Changes to a minibinder against a flavodoxin-like protein

A lysine on one of the target's helices stood out in the binding site, where the starting design met it with two acidic side chains. The target was a flavodoxin-like domain-containing protein from Harpellales, possibly a single domain of it, and the binder had 84 residues. All structures and binding changes were computational predictions, not observations.

Target sequence: MTKPTVIVAYYSTYGHIKQLAHKVVEGLNSAGNVNVKLYQIKETLSNEVLAKMHAPPQDTSVPFLTPEILGEADAFLLGMPTRYGSMPAQVKAFWDSTGGLWHDGKLVGKMGGMFFSTASQSGGQETTALVSLTNFVHHGIIYVPLGFTHNNLFDLTEVIGGSAYGAGTVAAGDGSRQPSAKELEVAVHQGKSFAAIVAKYHN

Starting binder sequence: GVIELSEEEREELLEEMREYAGEEFDRKLDAVADSHSPSGYLYAYDMVAEFAKYEYGEDISDELLNAILLVFFDAAEELAEARS

Here is the predicted structure of the unmutated complex.
């Protein structure tokens, strides 16, 4: 019996989601019950525009996700920043490129989940999930929530990203806040929890 | 890709952006010129992208969108330089 393959895919402009993605990969690998592959969603901004925005140049060290790659995986976790409570254009463009997968029913019955970043608390870490779920439903993807399964999600002593929909981080408006230790712990937990559910489904 | 815009074309785009976004254009231009904050850059990106899609269609090429973004960000840099 071959272990199921789980893709972690992310889009990240300033690096916050990239940090969460690596912790999600750590969690997915922790029990050795799934095969994990890391991808990024294609950036649409040129390096010249990114430089003007004081963002890192495009990362060439992580391979790009394609519809063909997604169609061969058993499950995936998708990380993204938010834009006005919804997904960034780059993630939407990826979903727009999945018409062939839809036509052939290639994603039906696969498992999917999400993780997020926002500039502020209540800045869309739930609403972005709800909007993105339309893509899951239209493709027949089984949504796997995080749930309230980690104590850090109840922490009222400091700013804490994440929700029942997935791990998350709050980056502040100036981007100065990096993912906290507690936020990274939730990302590791989401990976571990997702792997357990995926492995059980494919058993 | 390489889309080269004349100085006249750049000025026309800036004026069209201002007409489209009104006072928000000037606030975003000032915010980018005066600060170096990811939120400020992303909000300016969102405004310019909205204008570009309104003017050139929802299927605007990445090449053209990036060229229009550079027009805005270059103007913000010129404004910052003029204020220094």
């Amino acid at each position: 019996m071959t272990k199921p393959t789980v893709i972690v895919a992310y889009y990240s402009t300033y690096g916050h989601i990239k940090q969460l993605a690596h912790k999600v990969v750590e969690g997915l690998n922790s029990a050795g019950n799934v095969n994990v592959k890391l991808y990024q969603i294609k950036e649409t901004l040129s390096n010249e525009v990114l430089a003007k925005m004081h963002a890192p140049p495009q990362d060439t060290s992580v391979p790009f996700l394609t519809p063909e790659i997604l169609g061969e995986a058993d499950a995936f976790l998708l990380g993204m920043p938010t834009r006005y409570g919804s997904m960034p254009a780059q993630v939407k463009a990826f979903w727009d490129s999945t018409g062939g997968l839809w036509h052939d029913g290639k994603l039906v019955g696969k498992m999917g989940g999400m993780f997020f970043s926002t500039a502020s608390q209540s800045g869309g870490q739930e609403t972005t999930a709800l909007v993105s779920l339309t893509n899951f439903v239209h493709h027949g993807i089984i949504y796997v929530p995080l749930g309230f399964t980690h104590n850090n999600l109840f922490d009222l002593t400091e700013v804490i990203g994440g929700s029942a929909y997935g791990a998350g981080t709050v980056a502040a408006g100036d981007g100065s806040r990096q993912p906290s230790a507690k936020e990274l712990e939730v990302a590791v937990h989401q990976g571990k929890s997702f792997a357990a559910i995926v492995a059980k489904y494919h058993n | 890709g390489v889309i080269e815009l004349s100085e006249e074309e750049r000025e026309e785009l800036l004026e069209e952006m201002r007409e489209y976004a009104g006072e928000e254009f000037d606030r975003k231009l000032d915010a980018v010129a005066d600060s170096h904050s990811p939120s400020g850059y992303l909000y300016a990106y969102d405004m310019v992208a909205e204008f570009a899609k309104y003017e050139y269609g929802e299927d605007i090429s990445d090449e053209l969108l990036n060229a229009i973004l550079l027009v805005f960000f270059d103007a913000a840099e010129e404004l910052a330089e003029a204020r220094s």

The binder's fourth helix lay along the target from Thr44 to Met53, a stretch that included the lysine, Lys52. Its third helix reached target Tyr14, His54, Arg83 and the loop from Gly173 to Gly175. Each mutant was made from the best design so far and compared with it.

Mutant 1. According to the prediction, changing proline 38 to tyrosine and asparagine 66 to leucine made the binder far worse at holding the target. Pro38 had rested against target Tyr14, Asp174 and Gly175. Asn66 had hydrogen-bonded to the backbone of target Thr44 and Ser46, which a leucine side chain cannot do. The mutant had no reliable pose, and the two effects could not be separated.

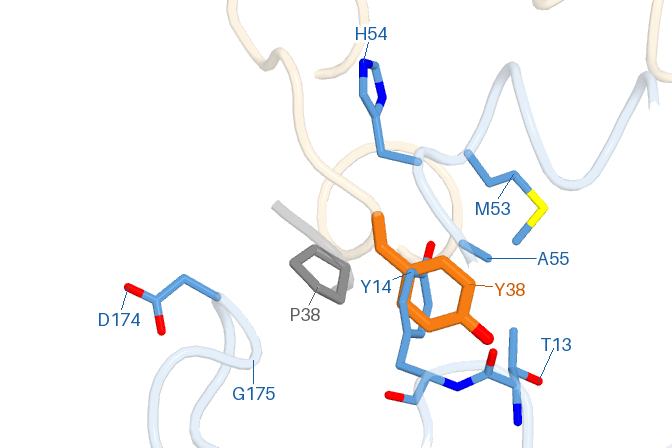
Proline 38 to tyrosine, overlaid on the earlier pose near target Tyr14, Asp174 and Gly175, with the old side chain gray, the new one orange and target residues blue. Each close-up shows one of several predicted models, with close polar atoms joined by dashes; the discussion ignores those that don't recur across predictions.

Mutant 2. With leucine 42 changed to methionine and tyrosine 45 to phenylalanine, predicted affinity was much lower. Met42 kept the contact with target Arg83 but exchanged Tyr14 for Met53. Phe45 still lay against target Leu45, while binder Asn66 lost a hydrogen bond to target Ser46. Either change could have been responsible.

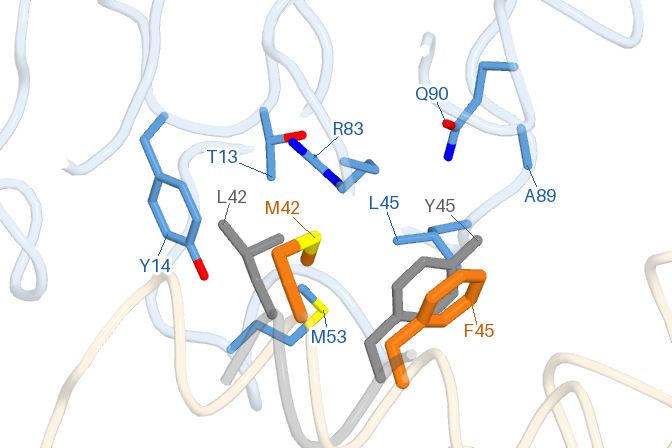
Leucine 42 to methionine and tyrosine 45 to phenylalanine, with target Tyr14, Leu45, Met53 and Arg83.

Mutant 3. For aspartate 62 to threonine with asparagine 66 to glycine, the model expected binding to fall steeply. Asp62 had touched target Thr44. Glycine removed the whole Asn66 side chain, which had both formed hydrogen bonds and packed against target Leu45, Ser46 and Val49. That loss was a plausible, though not isolated, reason why no dependable pose emerged.

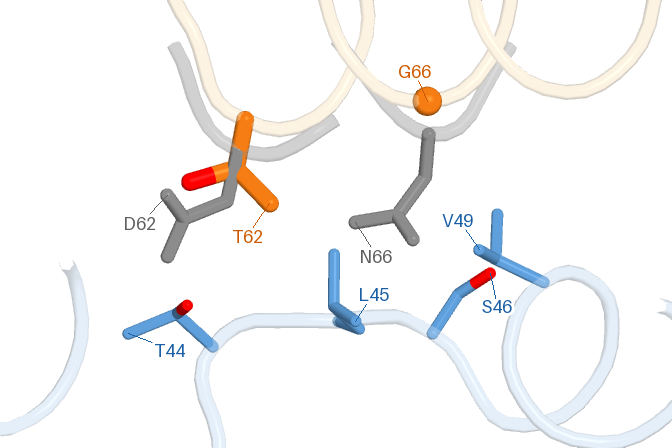
Aspartate 62 to threonine and asparagine 66 to glycine, with target Thr44, Leu45, Ser46 and Val49.

Mutant 4. On changing phenylalanine 73 to lysine, predicted binding went sharply down. The ring had covered target Lys52 and Met53, whose long side chains offer a nonpolar surface. Lysine probably covered them poorly and brought like charges together, and the complex could not be modelled with confidence.

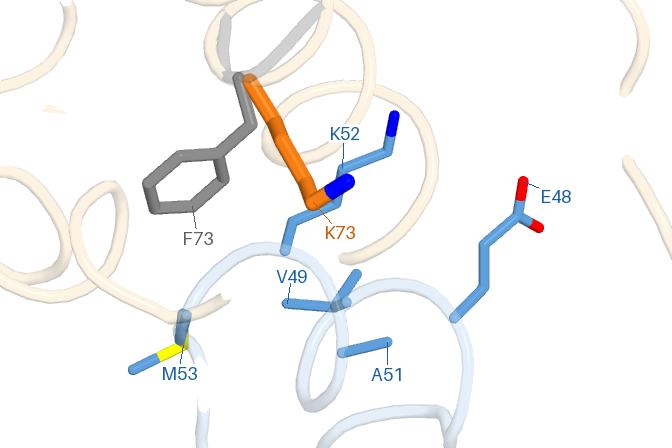
Phenylalanine 73 to lysine, overlaid on the earlier pose near target Val49, Lys52 and Met53.

Mutant 5. Tyrosine 45 to phenylalanine, made alone, was a large predicted setback. The ring still met target Leu45, but binder Asn66 again lost a hydrogen bond to target Ser46. Removing the hydroxyl was therefore enough to do harm without the methionine of mutant 2, although the contacts did not show how it affected Asn66.

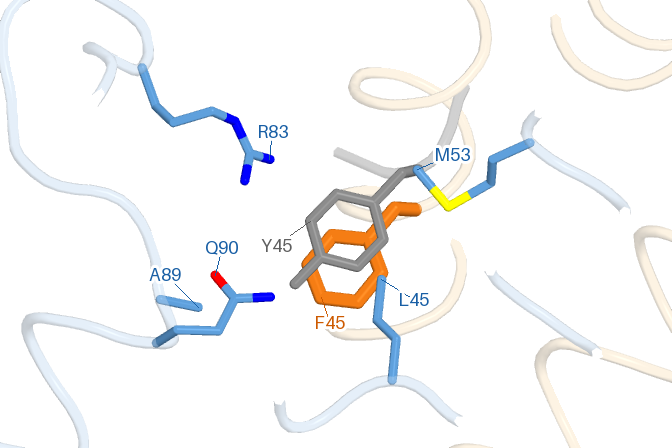
Tyrosine 45 to phenylalanine, with target Leu45, Arg83 and Gln90.

Mutant 6. For glutamate 77 to glutamine, the direction of predicted binding was steeply downward. Glu77, like binder Asp74, had formed a salt bridge with target Lys52. Glutamine is similar in size but neutral, and it left the pose uncertain, suggesting that the charge mattered.

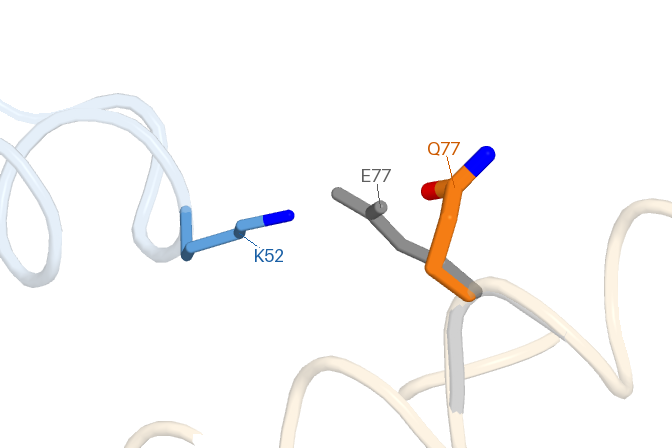
Glutamate 77 to glutamine, overlaid on the earlier pose beside target Lys52.

Mutant 7. Changing tyrosine 41 to methionine and asparagine 66 to phenylalanine was predicted to leave the binder much less able to hold the target. Tyr41 had packed against target Met53 and His54 and hydrogen-bonded to the histidine. Neither replacement could reproduce the original side chain's hydrogen bonds, and no credible pose remained to show which mattered more.

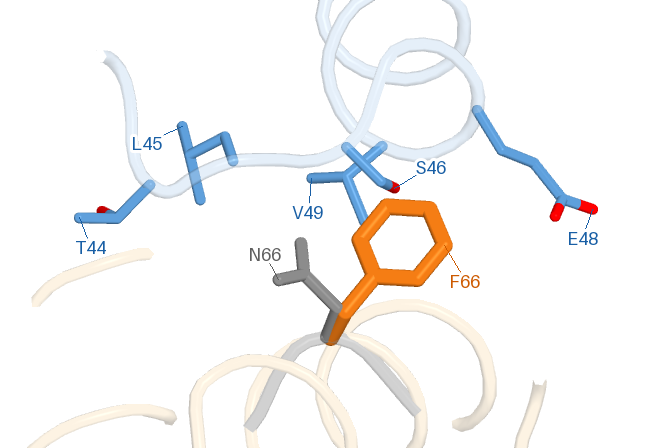
Asparagine 66 to phenylalanine, overlaid on the earlier pose near target Thr44, Ser46 and Val49.

Mutant 8. With tyrosine 43 and leucine 70 both changed to lysine, modelled affinity was far lower. Tyr43 had only grazed target Tyr84, whereas Leu70 had nestled among target Glu48, Val49 and Lys52. The pose became unreliable, perhaps because the new positive charges lay near target Arg83 and Lys52.

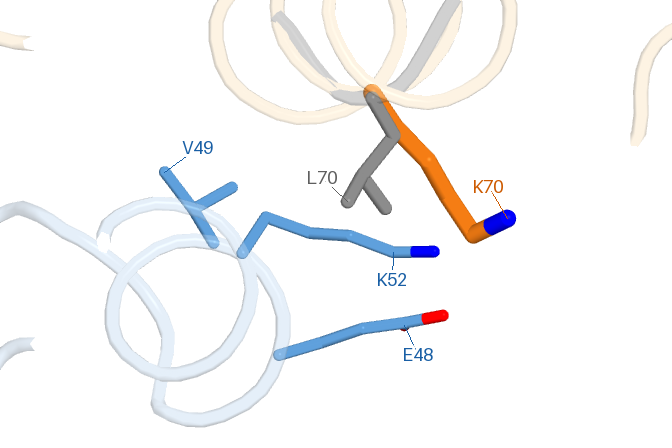
Leucine 70 to lysine, overlaid on the earlier pose near target Glu48, Val49 and Lys52.

Mutant 9. For phenylalanine 73 to leucine, the model expected a large fall in binding. Leucine kept the contact with target Lys52 but no longer reached Met53. A new hydrogen bond from binder Tyr41 to the backbone of target Lys52 evidently did not compensate. Together with mutant 4, this suggested that the position needed the ring's breadth as well as its nonpolar character.

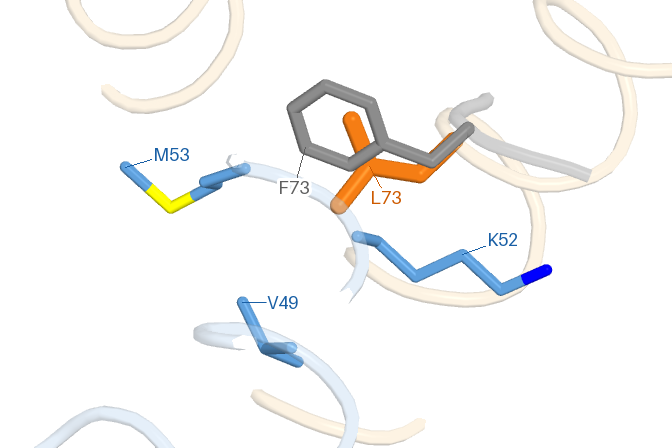
Phenylalanine 73 to leucine, with target Val49, Lys52 and Met53.

Mutant 10. With leucine 70 to lysine alone, computed binding dropped heavily, and again no trustworthy pose was found. Although target Glu48 offered an opposite charge, the leucine's nonpolar contact with Val49 and the stem of Lys52 was apparently worth more. This change was sufficient to explain mutant 8, leaving the effect of position 43 unresolved.

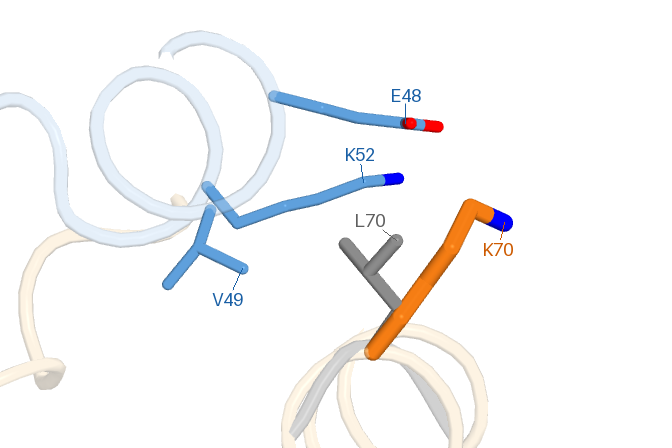
Leucine 70 to lysine as a single change, overlaid on the earlier pose near target Glu48, Val49 and Lys52.

Mutant 11. Serine 37 to threonine was a predicted improvement. In the loop before the binder's third helix, serine had only brushed target Gly173 and Asp174. Threonine packed against Asp174, probably helped by its extra methyl group. This mutant became the best design so far.

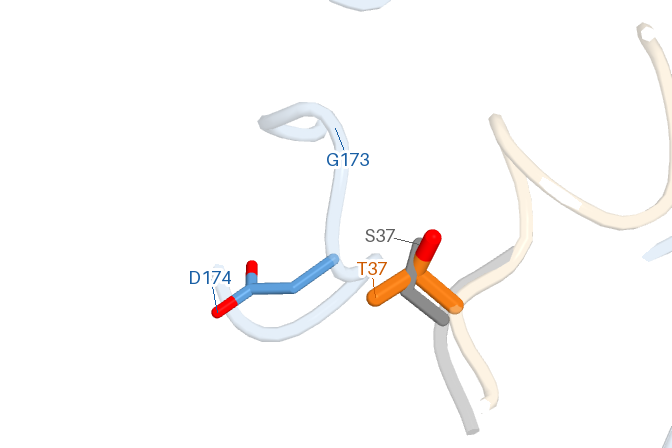
Serine 37 to threonine, with target Gly173 and Asp174.

Mutant 12. For tyrosine 41 to phenylalanine with glutamate 77 to tyrosine, predicted binding moved far downward, with no settled pose. The first change removed the hydroxyl suited to bonding with target His54, and the second removed a charge paired with target Lys52. Given mutant 6, the lost charge may have been enough, so the hydroxyl's value remained unknown.

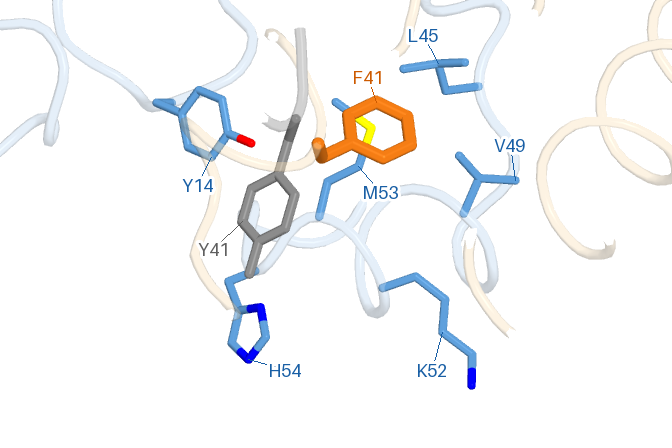
Tyrosine 41 to phenylalanine, overlaid on the earlier pose near target Met53 and His54.

Mutant 13. According to the prediction, asparagine 66 to tyrosine greatly weakened the binder's hold, and its placement became doubtful. The compact amide had fitted against the backbone of target Thr44 and Ser46, where a long aromatic side chain probably could not make the same bonds. This single change was consistent with the earlier paired changes to leucine, glycine and phenylalanine, all of which removed the amide.

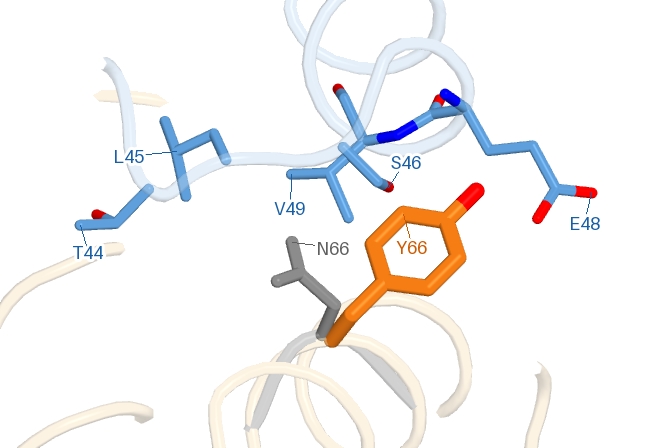
Asparagine 66 to tyrosine, overlaid on the earlier pose near target Thr44, Leu45 and Ser46.

Mutant 14. With proline 38 changed to asparagine, predicted affinity was about the same. Asn38 kept the contacts with target Tyr14 and Asp174, lost Gly175 and gained a backbone-to-backbone hydrogen bond with Gly173. Binder Leu42 also picked up target Met53. The gains and the loss seemed to balance, and proline was retained.

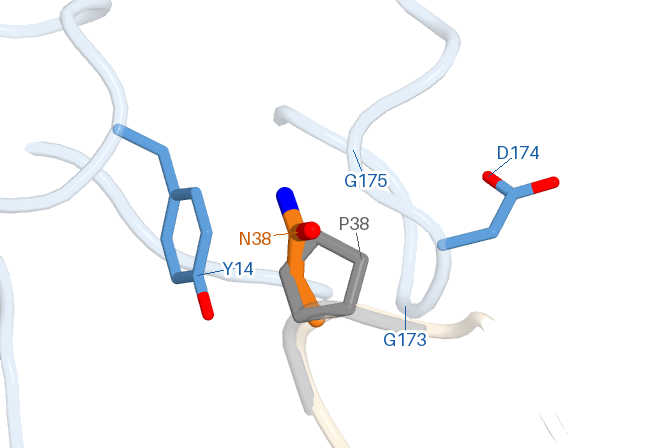
Proline 38 to asparagine, with target Tyr14, Gly173, Asp174 and Gly175.

Mutant 15. For alanine 49 to glutamate, the model expected binding to rise. The alanine, on the binder's third helix, had made no consistent contact, and the glutamate only skimmed target Ala89. However, binder Tyr45, one turn away, gained a hydrogen bond to target Gln90, so the benefit may have been indirect. The change was carried forward alongside Thr37.

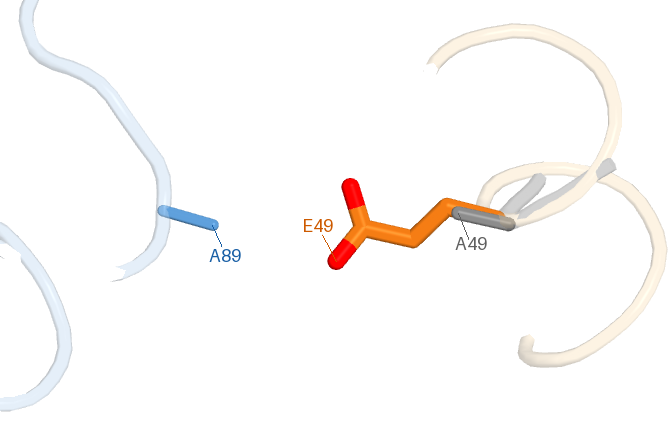
Alanine 49 to glutamate, with target Ala89.

Mutant 16. On changing tyrosine 45 to glutamate, predicted binding went down a long way. The tyrosine had by now been packing against target Leu45 and Arg83 as well as bonding to Gln90, whereas glutamate made no lasting contact. The pose shifted, and the binder lost the salt bridge from its Asp46 to target Arg83, along with the contacts of its Asp62 with Thr44 and its Phe73 with Val49. Taken with mutant 5, this implied that both ring and hydroxyl helped seat the binder.

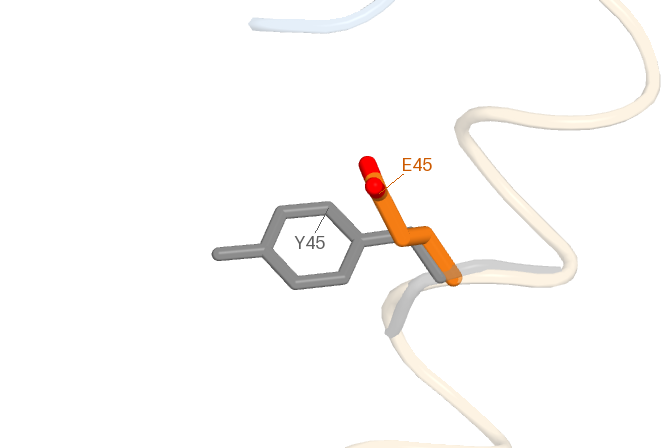
Tyrosine 45 to glutamate, with the earlier binder overlaid on the new pose and no target residue close enough to be drawn.

Mutant 17. Tyrosine 43 to aspartate with lysine 53 to histidine was a predicted improvement, and both changes were kept. Tyr43 had leaned on target Tyr84, whereas Asp43 hydrogen-bonded to it and formed a salt bridge with target Arg83. Binder position 53 had no steady contact before or after. The aspartate was the likelier source of the gain, but it was not tested alone.

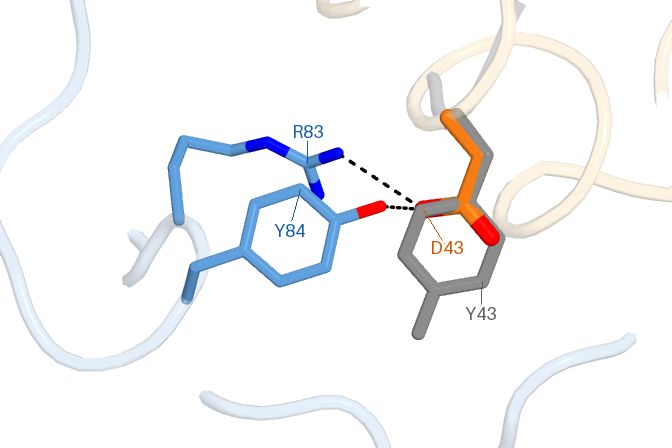
Tyrosine 43 to aspartate, with target Arg83 and Tyr84.

Mutant 17 was the best design overall, with a confidently modelled interface and far better predicted binding than the start. It carried serine 37 to threonine, tyrosine 43 to aspartate, alanine 49 to glutamate and lysine 53 to histidine.

Final binder sequence: GVIELSEEEREELLEEMREYAGEEFDRKLDAVADSHTPSGYLDAYDMVEEFAHYEYGEDISDELLNAILLVFFDAAEELAEARS

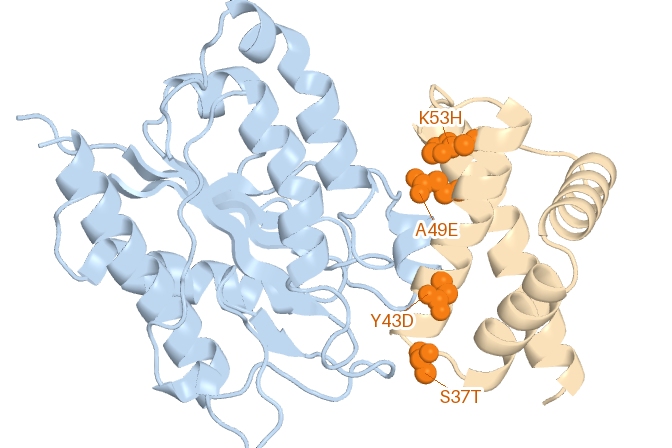
The whole final complex, with the target pale blue, the binder pale orange and the side chains that differ from the start as orange spheres.

The predictions favored acidic partners for two basic target residues: binder Asp74 and Glu77 for Lys52, and binder Asp43 and Asp46 for Arg83. They favored nonpolar cover of target Val49, Lys52 and Met53 by binder Leu70 and the broad ring of Phe73. Binder position 66 called for a compact amide against the backbone of target Thr44 and Ser46, and position 45 for a tyrosine reaching target Leu45 and Gln90, apparently aided by glutamate at 49. Near target Asp174, threonine was preferred to serine at binder position 37, while 38 accepted proline or asparagine. Binder Tyr41 and Leu42 completed the contact with target His54 and Tyr14, although neither was changed alone. The predictions argued against lysine at binder positions 70 or 73, a smaller side chain at 73, and loss of the charge at 77, the amide at 66 or the tyrosine at 45.